# Nanobody contacts on the Arg-Glu-Phe strand of a PDZ protein

The most distinctive residue of this site is a glutamate. It sits on a strand of the target between an arginine and a phenylalanine, so negative charge, positive charge and an aromatic ring lie side by side. The target is a PDZ domain-containing protein from Acidipila sp. EB88, and the binder is a nanobody. Everything here, structures and gains and losses alike, is a computed estimate, not a laboratory measurement.

Target sequence: MAEFFGVHTRGGLLVTVVNAGSPAANAGLAAGDVIVRASNRPVNSRSALAHAIRIGKGDAIPLAVLRDHREFILTLLPEKRKKF

Starting binder sequence: QVQLQESGGGLVQAGDSLRLSCAASGRTSSIGNMGWFRQAPGKEREFVAASYVSENYADSVKGRFTISRNNAKNTVYLQMNSLKPEDTAVYYCVAADFLARVLVGDPRSYAYWGQGTQVTVSS

Structure prediction before any mutation:
């Protein structure tokens, strides 16, 4: 998982906490950011983001994020699943 | 490395349309954001449009310009309608690496720049 906490809003997924050293932190997500798209999909919930990550099968996921009314593009590199 | 080559610039009259193209070559699999900046004489470079996860436009061109992208050809296009003399500038194609953090309107976010193509709009 990207190890951040967020809340559903009408405008997207509001990031509330980003764990240090996480994939979200490494991508440059910060508390107060609103994730609006992941890849080619609008997102407004943790489940929509998790779905985008699953479809990407561990590949890099570009995120469109609103910060101070400006659009940033960040790239999330999810942790790879462990083999059993 | 990535190389960007613009084409389609020229001299047109106010009210005309023009379509710019930008083809990327080299390590094109590393390209994320692509877009356009412009620079008029005596002015700083100005954001025009960008395409990646979403399409973004400068307020001055919204409704008149449309960015589109053909990822199979690594090419981005700028359709410029209802051109005004104020649109006269050198138009630069830009690209950022897919891992780069991009503030969409900031020229410092883009590592790759084309040579530019001149667009001149006469009244």
């Amino acid at each position: 998982m990207a190890e951040f906490f967020g809340v559903h809003t009408r405008g997207g997924l509001l990031v509330t906490v980003v764990n240090a050293g996480s994939p979200a932190a490494n991508a440059g997500l910060a508390a107060g950011d609103v994730i609006v798209r992941a890849s080619n999909r609008p997102v407004n919930s943790r489940s929509a983001l998790a779905h985008a990550i699953r479809i990407g099968k561990g590949d890099a996921i570009p995120l469109a994020v609103l910060r101070d009314h400006r659009e940033f593009i960040l790239t999330l590199l999810p942790e790879k699943r462990k083999k059993f | 490395q990535v190389q960007l080559q613009e084409s389609g610039g020229g001299l047109v009259q106010a009210g005309d349309s023009l379509r710019l193209s930008c083809a990327a070559s080299g390590r094109t699999s590393s390209i994320g954001n692509m877009g356009w900046f412009r620079q008029a004489p005596g002015k700083e470079r100005e954001f025009v449009a960008a395409s990646y996860v979403s399409e973004n436009y400068a307020d001055s061109v919204k409704g008149r310009f449309t960015i589109s992208r053909n990822n199979a050809k690594n090419t981005v296009y700028l359709q410029m309608n209802s051109l005004k003399p104020e649109d006269t500038a050198v138009y630069y194609c830009v690209a950022a690496d897919f891992l780069a953090r991009v503030l969409v309107g900031d020229p410092r976010s883009y590592a790759y720049w084309g040579q530019g193509t001149q667009v001149t709009v006469s009244s």

Residues are numbered sequentially along each chain, not by an antibody scheme. The glutamate is Glu71, with Arg70 and Phe72 beside it. In the starting model, the binder's second loop (CDR2) reaches Glu71 through hydrogen bonds from Ser54 and Asn56, while Tyr52 and Val53 pack on nonpolar target residues such as Pro62. The third loop (CDR3) runs along the target strand, where Val102 and Val104 pair backbone to backbone with Ile73 and Glu71. Each design below is compared with the incumbent, the best design so far.

## CDR3 along the target strand

The first design makes two CDR3 swaps, arginine 101 to alanine and leucine 103 to tyrosine. Arg101's side chain hydrogen-bonds to the target backbone at Asn26 and Ala27 and packs on Leu74; Leu103 packs on Arg70 and Phe72. The predicted classification is strongly affinity-reducing, so the incumbent stays. The model no longer places either residue reliably. Alanine cannot replace arginine's hydrogen bonds, which may contribute, but the pair doesn't show which swap does the harm.

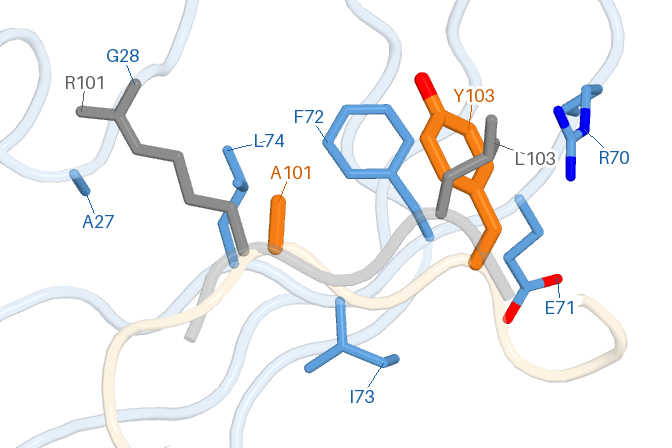
Close-up of arginine 101 to alanine and leucine 103 to tyrosine, old side chains gray, new ones orange and target residues, including Ala27, Arg70, Phe72 and Leu74, blue. The close-ups each come from a single predicted structure, whose polar contacts are dashed; only those that persist from model to model count as bonds in the text.

The next design pairs asparagine 56 to serine in CDR2 with arginine 101 to tryptophan in CDR3. Asn56 hydrogen-bonds to Glu71, and Arg101 has the contacts just described. The double variant is thought to leave this binder far less able to bind the target, and it is not carried forward. No trustworthy placement emerges for either new residue. Tryptophan is bulky and lacks arginine's charge, a possible cause, though the serine swap is not excluded.

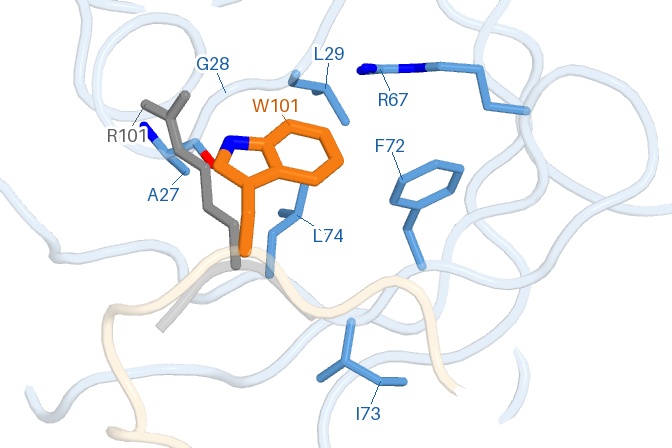
Close-up of arginine 101 to tryptophan, with target residues including Ala27, Phe72 and Leu74.

Valine 104 to aspartate comes alone. Val104 pairs with Glu71 through the backbone, and its side chain packs on Glu71 and Ile73. Carrying this swap, the binder is predicted to be severely impaired in binding relative to the incumbent, which remains in place. The model finds no secure position for Asp104. The likely reason is charge: an acid here would sit against the acidic Glu71.

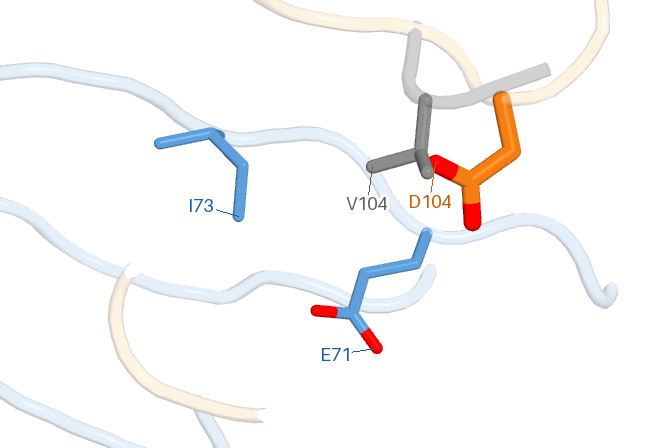
Close-up of valine 104 to aspartate, laid onto the earlier design's pose, with target residues Glu71 and Ile73.

At the start of the loop's contact stretch, the swap is phenylalanine 98 to proline. Phe98 packs on Ala60, and its backbone hydrogen-bonds to Thr75. The predicted effect is strongly affinity-reducing, and the incumbent is kept. Pro98 has no dependable placement. Proline is rigid and lacks phenylalanine's broad aromatic ring, so both shape and packing may suffer.

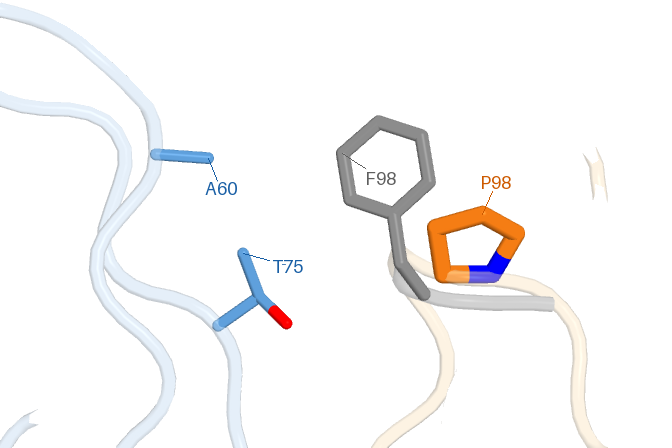
Close-up of phenylalanine 98 to proline, laid onto the earlier design's pose, with target residues Ala60 and Thr75.

Leucine 103 to proline tests a residue that packs on Arg70 and Phe72. The variant is thought to leave this binder less able to bind the target, a plain loss rather than a drastic one, and the incumbent stands. Where Pro103 would rest remains unclear in the model. Proline is smaller and stiffer than leucine, which probably costs some packing.

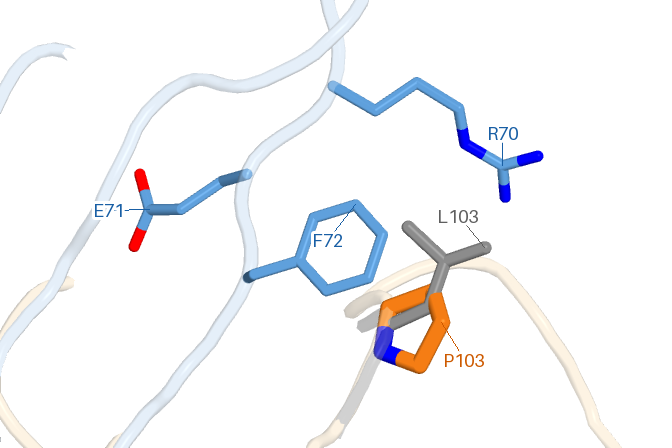
Close-up of leucine 103 to proline, with target residues Arg70, Glu71 and Phe72.

## Both loops around Glu71

This design makes two swaps to alanine, serine 54 in CDR2 and valine 104 in CDR3. Ser54 hydrogen-bonds to Glu71; Val104 pairs with Glu71 through the backbone and packs on Glu71 and Ile73. Carrying both, the binder is expected to be severely impaired in binding relative to the incumbent, which is retained. Neither alanine gets a reliable position. One swap removes a polar group and the other trims a nonpolar side chain; their shares can't be separated.

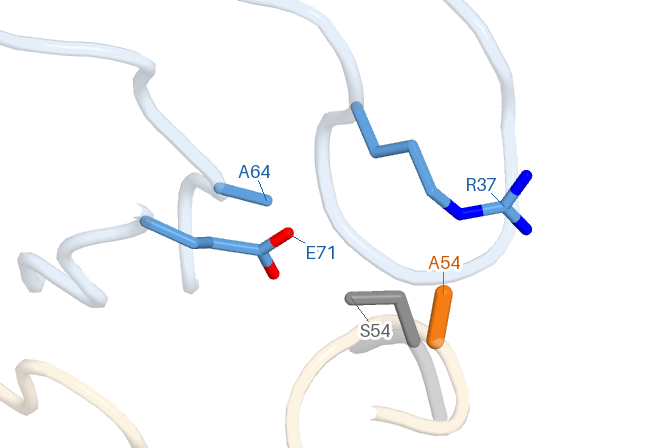
Close-up of serine 54 to alanine, laid onto the earlier design's pose, with target residues Arg37, Ala64 and Glu71.

Serine 54 to aspartate then stands alone, replacing the same hydrogen bond to Glu71. Its predicted classification is strongly affinity-reducing, and it is dropped. The modelled interface gives Asp54 no settled place. Repulsion between two acids is the simplest explanation.

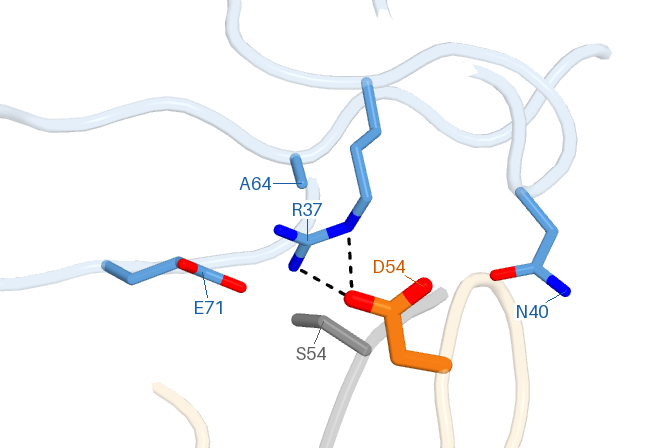
Close-up of serine 54 to aspartate, with target residues Arg37, Asn40, Ala64 and Glu71.

## Position 103 beside the arginines and Phe72

Two CDR3 positions change together here, arginine 101 to serine and leucine 103 to tryptophan. Arg101 holds the backbone of Asn26 and Ala27 and packs on Leu74, while Leu103 packs on Arg70 and Phe72. The double variant is thought to leave this binder better able to bind the target, and it becomes the incumbent. Ser101 now packs on Phe72, and Trp103 covers Arg67 as well as Arg70 and Phe72. Tryptophan's larger aromatic surface may account for the gain, although the pair does not isolate it.

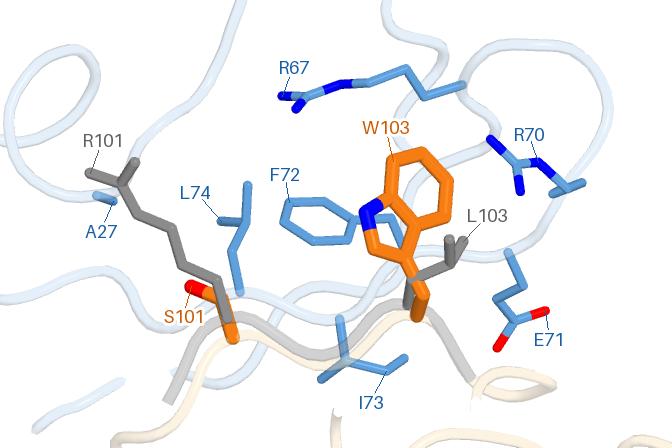
Close-up of arginine 101 to serine and leucine 103 to tryptophan, with target residues including Arg67, Arg70 and Phe72.

The following design swaps leucine 99 to tyrosine and tryptophan 103 to aspartate. Leu99 packs on Leu77, and Trp103 on Arg67, Arg70 and Phe72. Carrying both, the binder is predicted to be impaired in binding relative to the incumbent, which stays. Asp103 gains a salt bridge with Arg70 and still packs on Phe72, but Tyr99 makes only marginal contact with Thr75, and Ser101 loses its packing on Phe72. The new charge pair seemingly doesn't repay the lost packing, with the two swaps' shares unresolved.

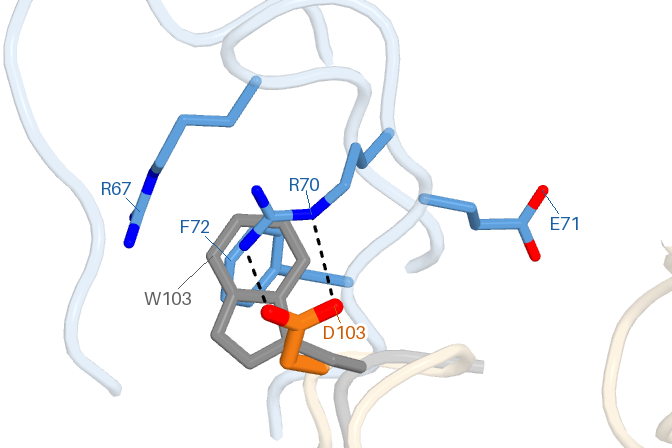
Close-up of tryptophan 103 to aspartate, with target residues Arg67, Arg70, Glu71 and Phe72.

## CDR2 between Glu71 and the nonpolar patch

Asparagine 56 to aspartate replaces a neutral side chain that hydrogen-bonds to Glu71. The predicted result is strongly affinity-reducing, so the swap is not kept. Asp56 has no convincing position in the model. As at position 54, like charges probably repel.

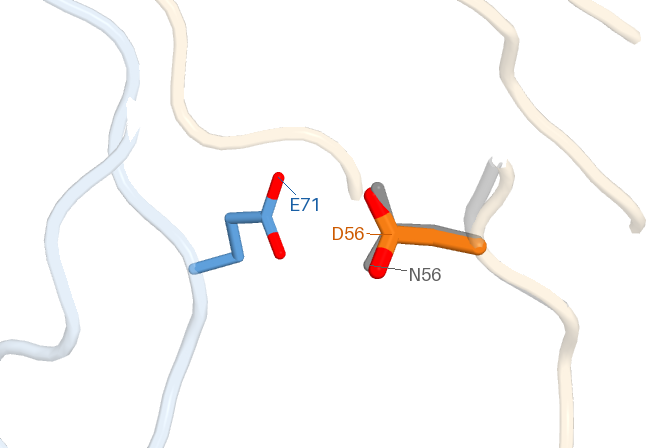
Close-up of asparagine 56 to aspartate, laid onto the earlier design's pose, with target residue Glu71.

Valine 53 to isoleucine is a small enlargement. Val53's backbone hydrogen-bonds to Arg37, and its side chain packs on Arg37, Pro62, Ala64 and Ile73. The variant is thought to leave this binder better able to bind the target, and it is the new incumbent. Ile53 keeps the backbone bond and packs on Ser39, Pro62, Leu63 and Ala64. The extra carbon likely suits this largely nonpolar patch.

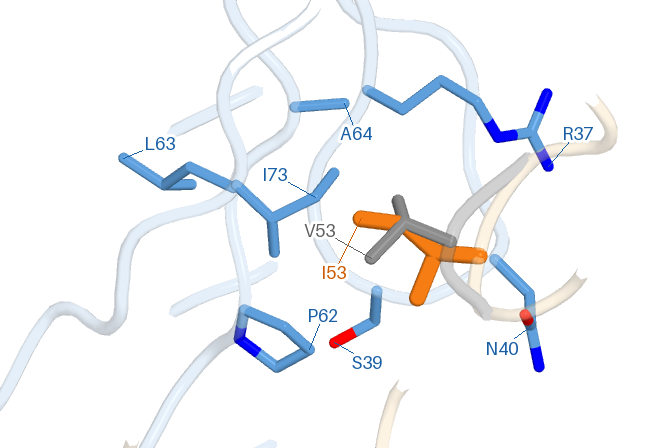
Close-up of valine 53 to isoleucine, with target residues including Arg37, Ser39, Pro62, Leu63 and Ala64.

Next come asparagine 56 to arginine and valine 104 to histidine, together. Asn56 hydrogen-bonds to Glu71, and Val104 pairs with and packs on that same residue, also packing on Ile73. Carrying both, the binder is computed to be severely impaired in binding relative to the incumbent, which holds. Neither new side chain is placed with confidence. Arginine's charge could in principle attract Glu71, so bulk or the loss of valine's nonpolar surface may matter more; the pair leaves this open.

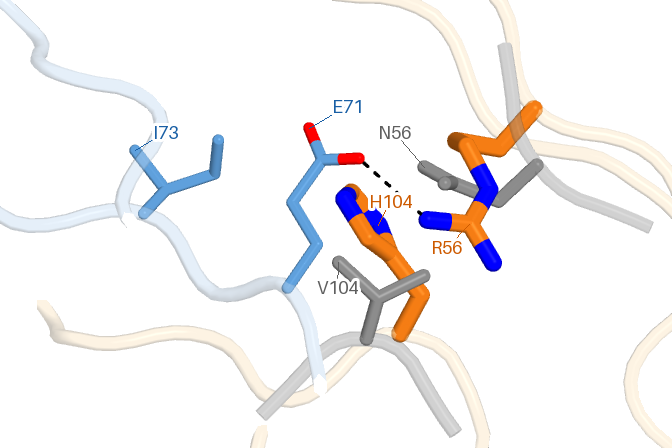
Close-up of valine 104 to histidine and asparagine 56 to arginine, with target residues Glu71 and Ile73.

## Position 103 with smaller side chains

Tryptophan 103 to glycine removes the side chain that packs on Arg67, Arg70 and Phe72. It is predicted to be strongly affinity-reducing, and the incumbent is unchanged. The model loses a clear view of how the loop sits at Gly103. With no side chain, glycine cannot supply tryptophan's aromatic packing.

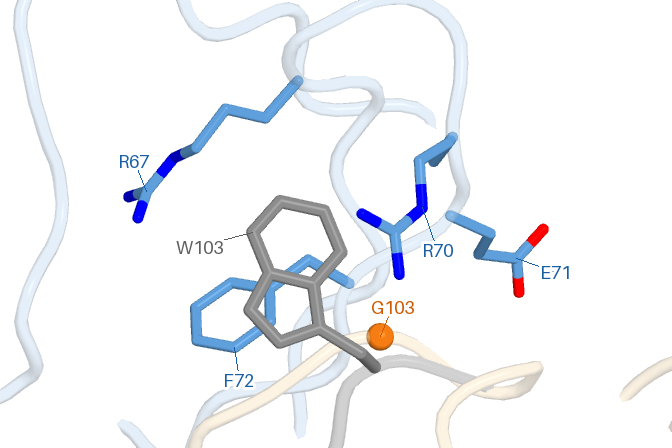
Close-up of tryptophan 103 to glycine, laid onto the earlier design's pose, with target residues Arg67, Arg70, Glu71 and Phe72.

Tryptophan 103 to threonine replaces the same contacts with a small, partly polar side chain. The variant is thought to leave this binder far less able to bind the target, and it goes no further. Thr103 finds no reliable placement either. Its small size is the probable weakness.

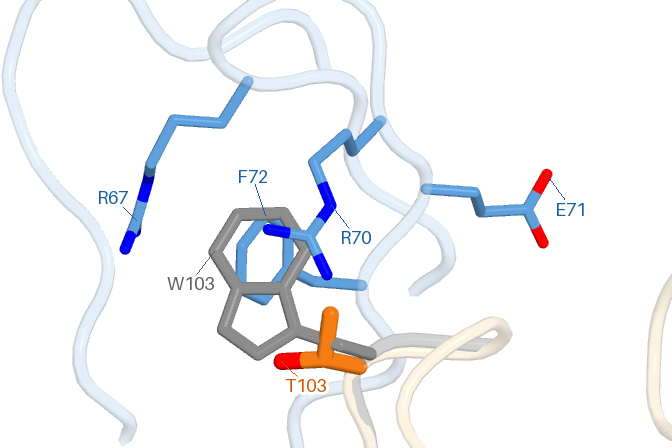
Close-up of tryptophan 103 to threonine, with target residues Arg67, Arg70, Glu71 and Phe72.

## CDR1 and the edge of CDR2

Glutamate 55 to isoleucine changes a CDR2 residue that has no steady contact with the target. Carrying it, the binder is predicted to be improved in binding relative to the incumbent, and it takes over that role. Ile55 makes no steady contact either, so the contacts don't explain the gain.

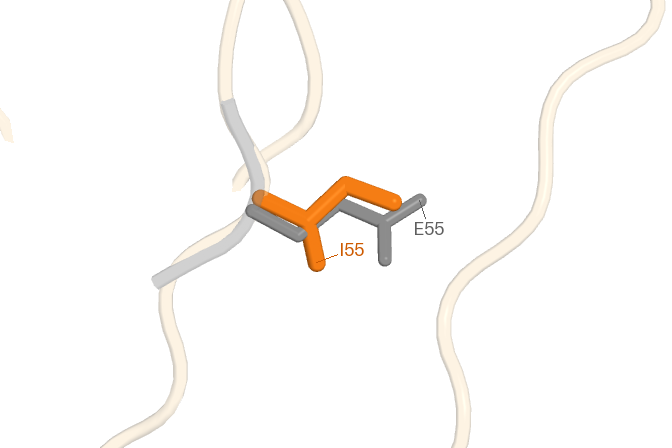
Close-up of glutamate 55 to isoleucine, with no target residue near enough to be drawn.

Asparagine 33 to isoleucine is a CDR1 swap at a residue that only grazes Ile73. Its predicted classification is affinity-enhancing, and it is carried forward as the new incumbent. Ile33 has no lasting contact with the target, so this gain, too, has no explanation in the contacts.

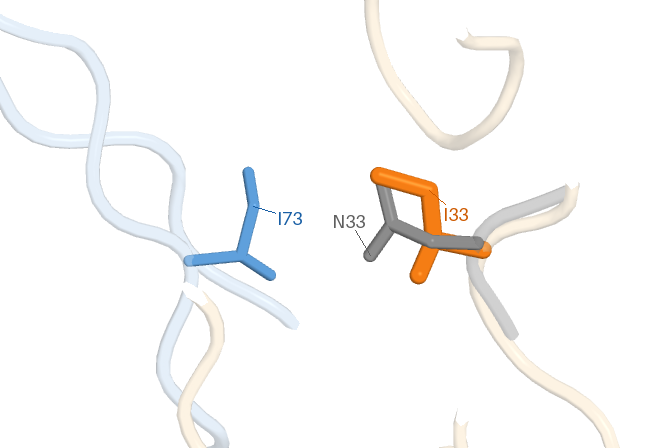
Close-up of asparagine 33 to isoleucine, with target residue Ile73.

Asparagine 56 to serine now appears by itself, at the residue that hydrogen-bonds to Glu71. The variant is thought to leave this binder just as able to bind the target, and the incumbent keeps its asparagine. Ser56 also hydrogen-bonds to Glu71, which fits the neutral result. This casts more suspicion on tryptophan 101 in the earlier pair, though the rest of the binder has changed since.

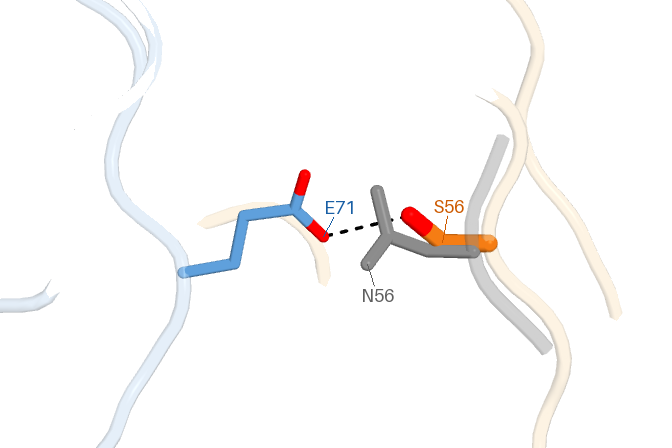
Close-up of asparagine 56 to serine, with target residue Glu71.

## Position 101 beside Phe72

Two glycines enter CDR3 here, at serine 101 and valine 104. Ser101 packs on Phe72; Val104 pairs with Glu71 through the backbone and packs on Glu71 and Ile73. Carrying both, the binder is predicted to be severely impaired in binding relative to the incumbent, which is kept. The model has no firm position for either glycine. Both lose side-chain packing and add flexibility, but their separate effects are unknown.

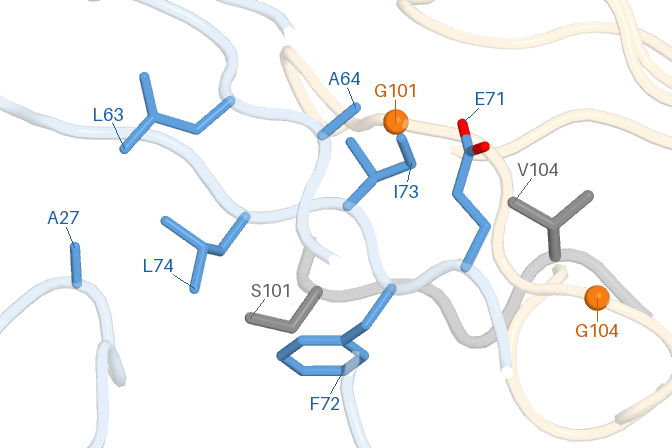
Close-up of serine 101 to glycine and valine 104 to glycine, laid onto the earlier design's pose, with target residues including Glu71, Phe72 and Ile73.

Serine 101 to proline tests the packing on Phe72 alone. It is predicted to be affinity-neutral, and the incumbent retains serine. Pro101 still packs on Phe72, consistent with so little change.

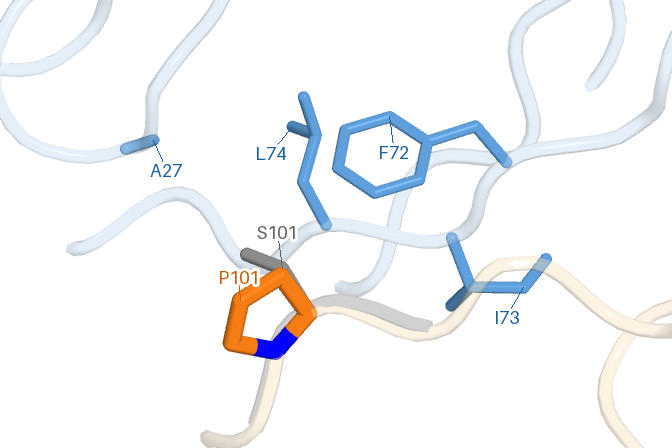
Close-up of serine 101 to proline, with target residues Ala27, Phe72, Ile73 and Leu74.

## What this target wants from a binder

The overall best design carries isoleucine at 33, 53 and 55, serine at 101 and tryptophan at 103. It is predicted to bind far better than the starting design.

Final binder sequence: QVQLQESGGGLVQAGDSLRLSCAASGRTSSIGIMGWFRQAPGKEREFVAASYISINYADSVKGRFTISRNNAKNTVYLQMNSLKPEDTAVYYCVAADFLASVWVGDPRSYAYWGQGTQVTVSS

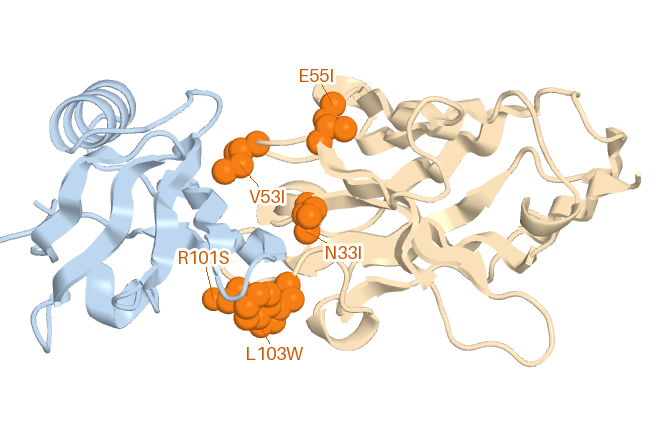
The whole final complex, target pale blue and binder pale orange, with side chains that differ from the start shown as orange spheres.

The predictions favor a large aromatic side chain at binder position 103, over Arg67, Arg70 and Phe72. Tryptophan is the best seen; glycine and threonine each fail alone in its place. Tyrosine failed only alongside alanine 101, so it isn't fairly tested.

Around Glu71, they favor small, neutral, polar residues: serine at 54, and asparagine or serine at 56. Aspartate fails alone at both, and also at 104, so acids facing Glu71 are best avoided. Valine is the safest choice at 104. Alanine, histidine and glycine there failed only in pairs, so their own cost is uncertain.

Position 53 favors a branched nonpolar side chain against Pro62 and Ala64, with isoleucine ahead of valine. Phenylalanine is worth keeping at 98, where proline does badly. Position 101 tolerates serine or proline beside Trp103, while its other replacements were tried only in pairs. Isoleucine at 33 and 55 is favored without a contact-based reason, and position 99 remains unresolved.